The target was a VapC family toxin of a type II toxin-antitoxin system from a Candidatus Diapherotrites archaeon, possibly a single domain of the full protein. Its site was largely helical, with hydrophobic residues lying among charged and polar ones.

Target sequence: MGEKLDYVIDTSAWVEYLLGTSRGGKVKHLLETPGNRFFTMDCCVAEVYAWAKRQGADFGELLRAIKSDSSIIQADLNDWIEAADLRDELRKGGGKTSLMDAVQVIMTRRLGARNLSADYDFKQVKKAKLI

Starting design, a 92-residue minibinder: GLSLEEYKKLIDSDAEEIIKELNSLLNSPSPRFKSDGYVLVARFGVILNYYYKAAKKDLGKEVAKKLVKELREKYKKRLKEVMERVERRPPR

The predicted pose of the binder on its target:
Amino acid sequence: MGEKLDYVIDTSAWVEYLLGTSRGGKVKHLLETPGNRFFTMDCCVAEVYAWAKRQGADFGELLRAIKSDSSIIQADLNDWIEAADLRDELRKGGGKTSLMDAVQVIMTRRLGARNLSADYDFKQVKKAKLI
Amino acid sequence: GLSLEEYKKLIDSDAEEIIKELNSLLNSPSPRFKSDGYVLVARFGVILNYYYKAAKKDLGKEVAKKLVKELREKYKKRLKEVMERVERRPPR
């Protein structure tokens, strides 16, 4: 009787999984739990690409893992505009939320999902799961 | 600092551990064994970059570049072959 949840996986979580850190082990465990569904925003894939170039990771292999483990999704123009408002709101609370972080929150809300992140800036978002 | 031969041994050790973990995926009960394989192959690049930075400090840029290029080529075929076997493994 496990709870089935949808997750939007961000860049930080993918990086921890690739590196095999303790937090990455938690990501791996969630990925292995039957019934969960996983989503990755295209902008996060771009961030992973930039990180992979800098760190020497084989992006082709990493992309295969991301595509195998999750569905790649995209925000539309209205989602980005809402994300801009959300970013400003979250920054009033003292956070340093980026526009890309905010759009992930918008998308998790639209999907009824949780945001899977290693980044503590998401602690202001009540549905985000910190790893 | 470490010598060239010491760096080769460290990279060999880490590469063999990755290959051992890749081979274990052939019998893994996880339905996500292919994803684990892709990640392990990607991690080898990160390991090489780590040793490049360390070897550059100890032995200089050109020696470090040659070291990493040599060891990447040394394991390229084995990593590809094991991963192809993982990819051909029937899904469950």

The binder presented its second helix and the preceding loop to a surface that included the target's Tyr17, Leu18, Leu31, Gln55, Ala57, Glu61, Leu62 and Asp69. All structures and binding outcomes here came from prediction, and none was measured. Each variant carried substitutions in the binder and was compared with the parent, meaning the best design up to that point.

## Variant 1: Position 42

Ala42 to Phe was flagged as probably binding more loosely than the parent. On the second helix, alanine had rested against the target's Leu62, whereas the ring also reached Leu18, Trp51, Ala52 and Ala57. However, binder Ser35 and Asp36 lost their hydrogen bonds to target Ser68 and Tyr17. The added bulk may have displaced the helix enough to outweigh the extra packing.

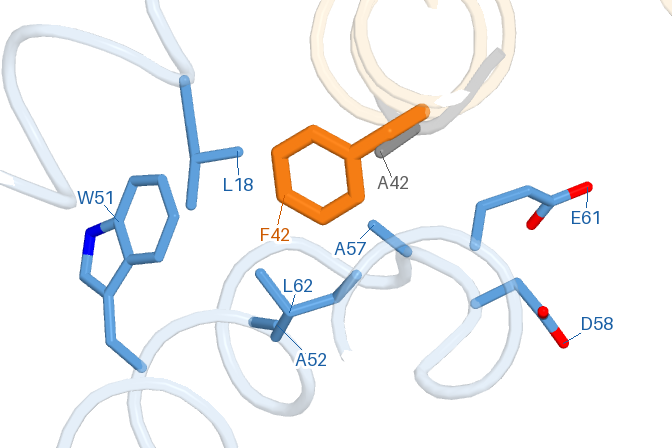
Ala42 to Phe, with the old side chain gray, the new one orange and target residues, including Leu18, Trp51 and Leu62, blue. Throughout, dashed lines are the polar contacts of just the one model drawn; the text follows the consensus of the predictions, so the two can differ.

## Variant 2: Positions 32, 42 and 49

For Arg32 to Phe, Ala42 to Tyr and Asn49 to His, the predicted verdict was much weaker binding. The variant could not be placed reliably on the target. In the parent, the loop residue Arg32 had formed a salt bridge with target Asp69, and Asn49 had hydrogen-bonded to the backbone of target Gln55. Phenylalanine cannot supply such a bridge, but any of the substitutions could have contributed.

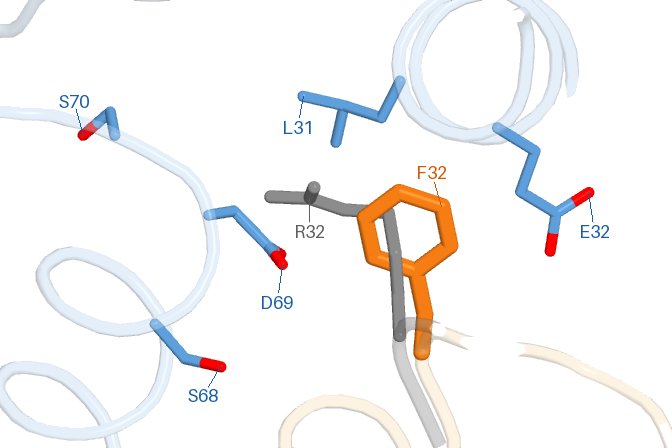
Arg32 to Phe, with target Leu31, Glu32 and Asp69.

## Variant 3: Position 46

The predicted outcome of Val46 to Ala was a loss of affinity. Valine, on the second helix, had packed against target Ala57, while alanine only grazed Gln55, Gly56 and Ala57. Binder Ser35 also lost its hydrogen bond to target Ser68. A lone methyl group was probably too small to fill this space.

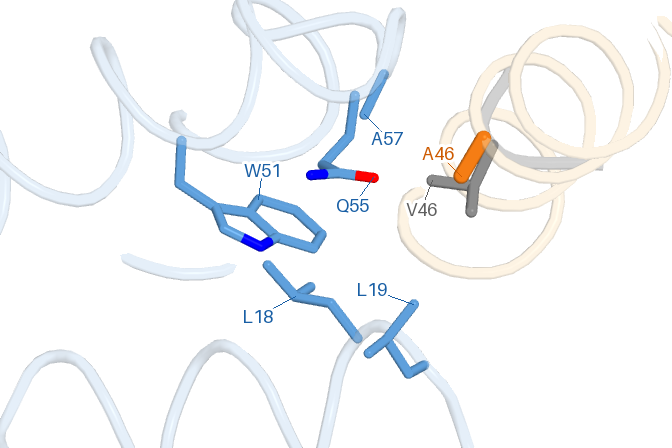
Val46 to Ala, with target Trp51, Gln55 and Ala57.

## Variant 4: Positions 32, 39 and 43

Arg32 to Tyr, Val39 to His and Arg43 to Leu were flagged as probably loosening the complex greatly. No dependable binding mode emerged. Val39 had packed against target Tyr17 and Leu18, and Arg43 had hydrogen-bonded to the Leu18 backbone. The variant put a polar ring on a hydrophobic patch and removed two charged hydrogen-bond donors, and these effects could not be separated.

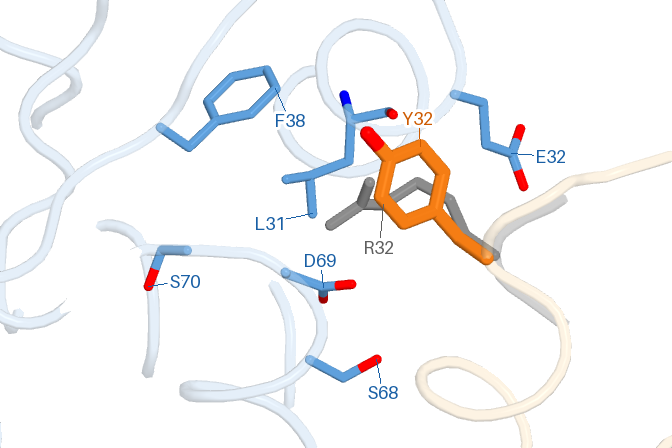
Arg32 to Tyr, with target Leu31, Phe38 and Asp69.

## Variant 5: Positions 38, 42 and 45

With Tyr38 to Met, Ala42 to Ser and Gly45 to Met, computed binding worsened sharply, and the binder's position became uncertain. Tyr38 had lain across target Glu61, Arg64 and Ala65, and Gly45 had sat just off target Gln55 to Ala57. Losing the flat ring, placing a hydroxyl beside target Leu62 and crowding the gap over the glycine were all plausible causes.

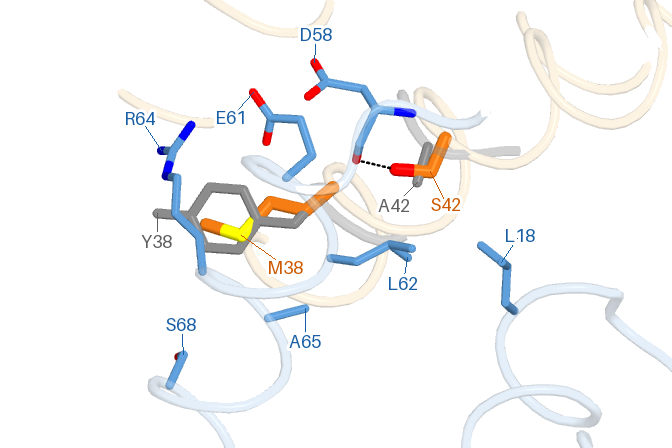
Tyr38 to Met and Ala42 to Ser, with target Glu61, Leu62, Arg64 and Ala65.

## Variant 6: Positions 43, 49 and 53

Arg43 to Lys, Asn49 to Ile and Lys53 to Ala brought a large predicted loss of affinity, with no trustworthy model of the complex. Lys53 had only brushed target Gln55, but the other two residues had hydrogen-bonded to the target backbone. Lysine offers fewer bonding geometries than arginine, and an isoleucine side chain offers none, so those substitutions were the likelier causes.

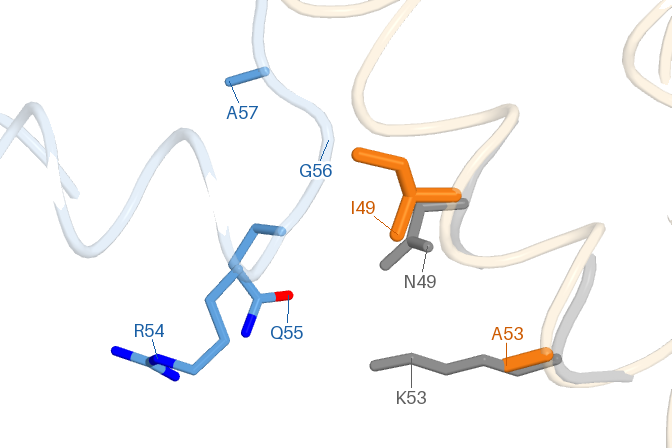
Asn49 to Ile and Lys53 to Ala, laid onto the parent's pose, with target Arg54, Gln55 and Gly56.

## Variant 7: Positions 27 and 41

Asn27 to Tyr with Val41 to Arg was flagged as probably binding more tightly than the parent. Position 27, on the first helix, made no persistent target contact in either form. On the second helix, Arg41 kept valine's packing against target Glu61 and added a salt bridge to it. Binder Tyr38 gained a hydrogen bond to target Arg64, although binder Glu87 came near the like-charged Glu61. The new polar contacts may have helped, but neither substitution was tested alone. Both were carried forward.

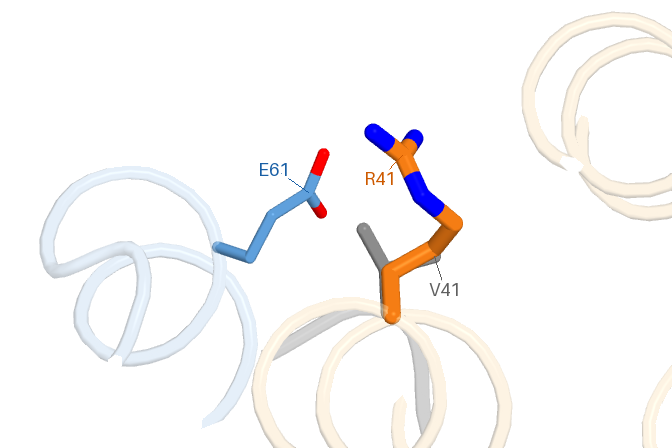
Val41 to Arg, with target Glu61.

## Variant 8: Position 36

For Asp36 to Arg, the predicted verdict was improved binding. Aspartate, early in the second helix, had hydrogen-bonded to target Tyr17 and paired with Lys28, while lying close to the target's acidic Glu32. Arginine instead packed against Tyr17 and Lys28, despite sharing the lysine's charge. Binder Arg32 also shifted, leaving target Tyr17 and Glu32 to pack on Phe38 and bond to the backbones of Leu31 and Asp69. The new packing and this rearrangement apparently outweighed the lost ion pairs, and Arg36 was retained.

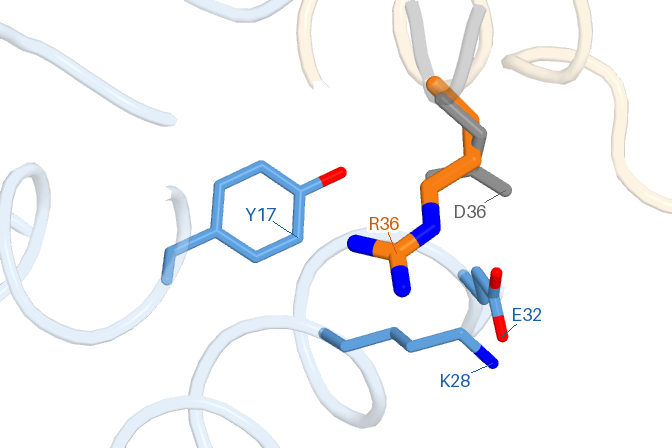
Asp36 to Arg, with target Tyr17, Lys28 and Glu32.

## Variant 9: Positions 32 and 36

The predicted outcome of Arg32 to Phe with Arg36 to Val was lower affinity. Phe32 packed only on target Glu32, giving up arginine's salt bridge, backbone hydrogen bonds and packing on Leu31 and Phe38. Val36 still touched target Lys28 but no longer reached Tyr17. Either loss could have accounted for the result.

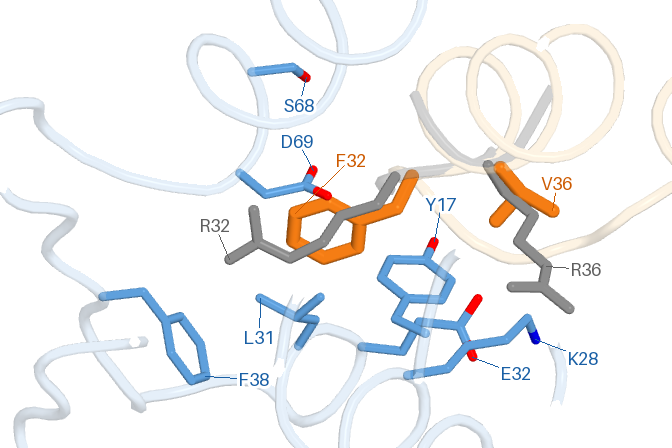
Arg32 to Phe and Arg36 to Val, with target Tyr17, Lys28, Glu32 and Asp69.

## Variant 10: Positions 32 and 35

Arg32 to Glu with Ser35 to Arg was flagged as probably far looser than the parent. No convincing docked arrangement was found. Both original residues had engaged target Asp69, with Ser35 also packing on Ala65. Glutamate would be expected to repel Asp69, and a new arginine in serine's small space apparently could not compensate.

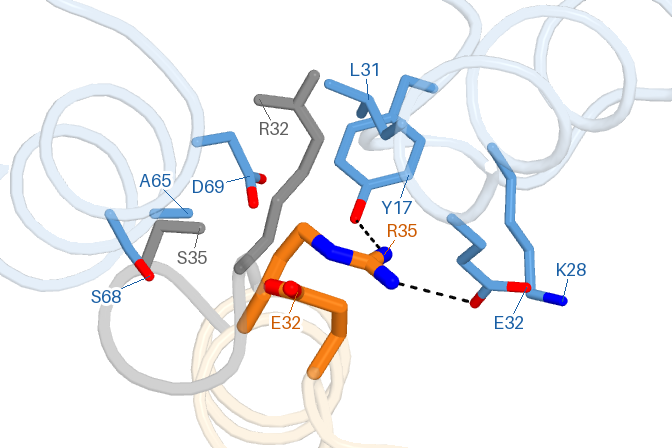
Ser35 to Arg and Arg32 to Glu, with target Ala65, Ser68 and Asp69.

## Variant 11: Positions 41, 42 and 43

With Arg41 to Lys, Ala42 to Phe and Arg43 to Phe, computed binding worsened greatly. Lys41 preserved the salt bridge to target Glu61, and Phe42 again reached the hydrophobic residues around target Trp51. Phe43 packed on target Leu19 and Leu130 but lacked arginine's hydrogen bonds to the Tyr17 and Leu18 backbones. Binder Arg36 also lost its packing on target Tyr17, and Val46 its packing on target Ala57. As in variant 1, added aromatic contact seemed to come at the expense of the existing fit.

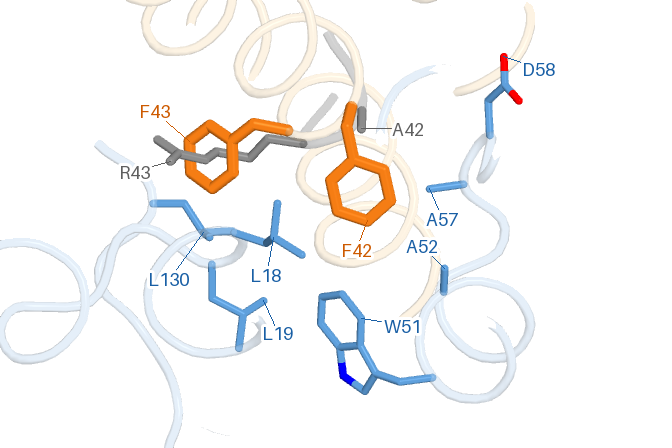
Ala42 to Phe and Arg43 to Phe, with target Leu18, Leu19, Trp51 and Leu130.

## Variant 12: Position 36

Arg36 to Met gave a predicted loss of affinity. Methionine removed the like-charge pairing with target Lys28 and packed on Lys28 and Glu32, but it left Tyr17. This suggested that packing on the tyrosine, which aspartate and valine had also lacked, mattered more than avoiding the repulsion.

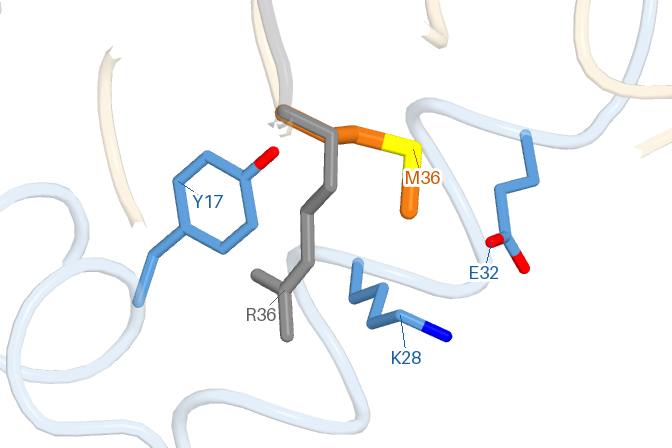
Arg36 to Met, with target Tyr17, Lys28 and Glu32.

## Variant 13: Position 35

Ser35 to Ala was flagged as probably looser than the parent. Alanine, near the start of the second helix, kept the packing against target Ala65 but could not hydrogen-bond to Asp69. Because the substitution removed only a hydroxyl group, that bond was the likely source of the difference.

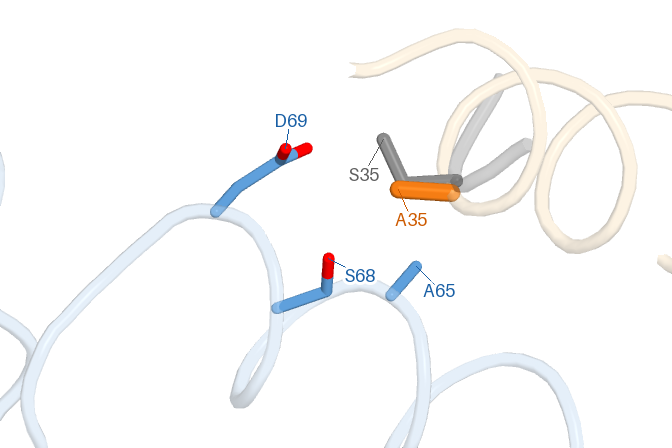
Ser35 to Ala, with target Ala65, Ser68 and Asp69.

## Variant 14: Positions 41, 46 and 66

For Arg41 to Ile, Val46 to Thr and Lys66 to Glu, the predicted verdict was stronger binding. Ile41 packed on target Glu61 without a salt bridge, indicating that the bridge was dispensable here. Thr46, similar in shape to valine, kept the packing on target Trp51 and Ala57 but not on Gln55. Position 66, on the third helix, had no lasting target contact before or after. Binder Arg43 gained packing on target Leu18, but the contacts did not clearly explain the improvement. All three substitutions passed into the new parent.

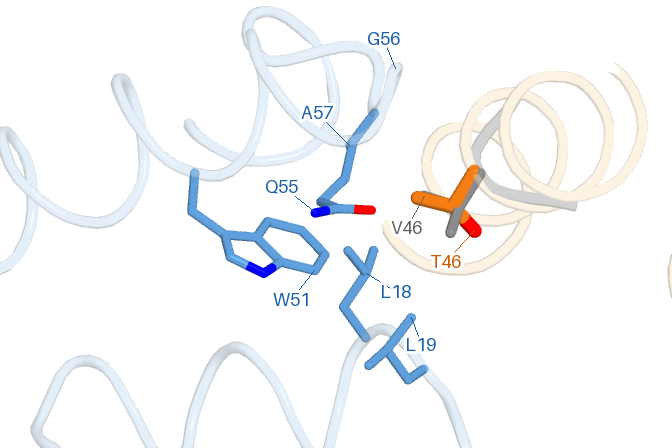
Val46 to Thr, with target Trp51, Gln55 and Ala57.

## Variant 15: Positions 36, 41 and 46

The predicted outcome of Arg36 to Asp, Ile41 to Val and Thr46 to Val, all returns to the starting residues, was a large loss of affinity. Asp36 regained its polar contacts with target Tyr17 and Lys28, while binder Arg32 swung back toward target Glu32, losing its Phe38 packing and backbone hydrogen bonds. Val41 still packed on target Glu61, but Val46 lacked the contact with Trp51. The shift mirrored variant 8, supporting a link between positions 36 and 32, although the other reversions may also have mattered.

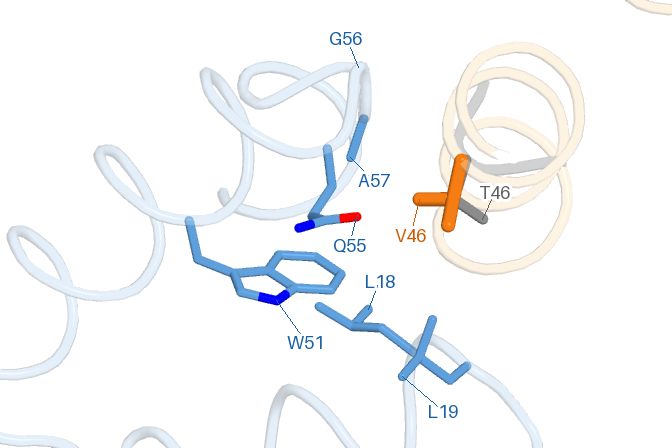
Thr46 to Val, with target Trp51, Gln55 and Ala57.

## Variant 16: Positions 21, 32 and 41

Glu21 to Pro, Arg32 to Lys and Ile41 to Asp were flagged as probably weakening binding severely. The variant had no well-defined placement. Glu21 had merely skimmed target Lys28, but proline could have distorted the first helix. Lysine may not have reproduced the hydrogen bonds of Arg32, and aspartate would have brought a negative charge beside target Glu61.

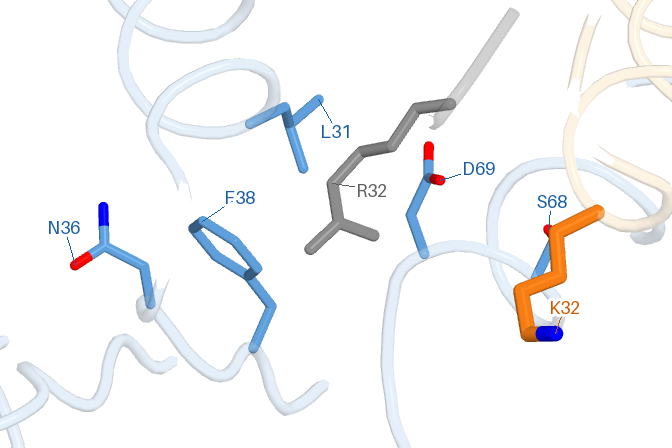
Arg32 to Lys, laid onto the parent's pose, with target Leu31, Phe38 and Asp69.

## The best design and what the target favored

Variant 14 was the best design overall, with a confidently modelled interface and far better predicted binding than the start. It differed from the starting sequence by Asn27 to Tyr, Asp36 to Arg, Val41 to Ile, Val46 to Thr and Lys66 to Glu.

Final sequence: GLSLEEYKKLIDSDAEEIIKELNSLLYSPSPRFKSRGYVLIARFGTILNYYYKAAKKDLGKEVAKELVKELREKYKKRLKEVMERVERRPPR

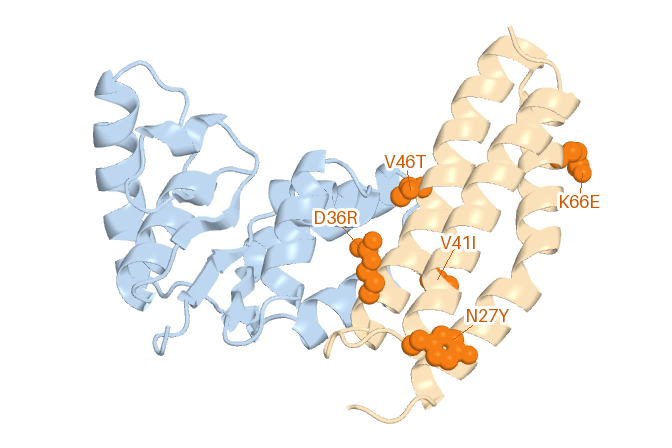
The whole final complex, with the target pale blue, the binder pale orange and the side chains that differ from the start as orange spheres.

At one end of the site, the predictions favored binder Arg32 and the hydroxyl of Ser35 engaging target Asp69, with Arg36 packed on target Tyr17 and Lys28. Every variant that replaced Arg32 fared worse, although each carried other substitutions too.

Along the second helix, they favored a small alanine at position 42 and a branched residue such as threonine at 46, against target Trp51 and Ala57. Position 41 accommodated isoleucine or arginine against target Glu61. The best design also kept Tyr38 over target Arg64, Val39 on target Tyr17 and Leu18, and the hydrogen bonds from Arg43 and Asn49 to the target backbone, though these residues were never tested singly.

The predictions argued against a bulky ring at 42, alanine at 35 or 46, and aspartate or methionine at 36. Less directly, they warned against acidic residues facing target Asp69 or Glu61, and against trading backbone hydrogen bonds for additional hydrophobic contact.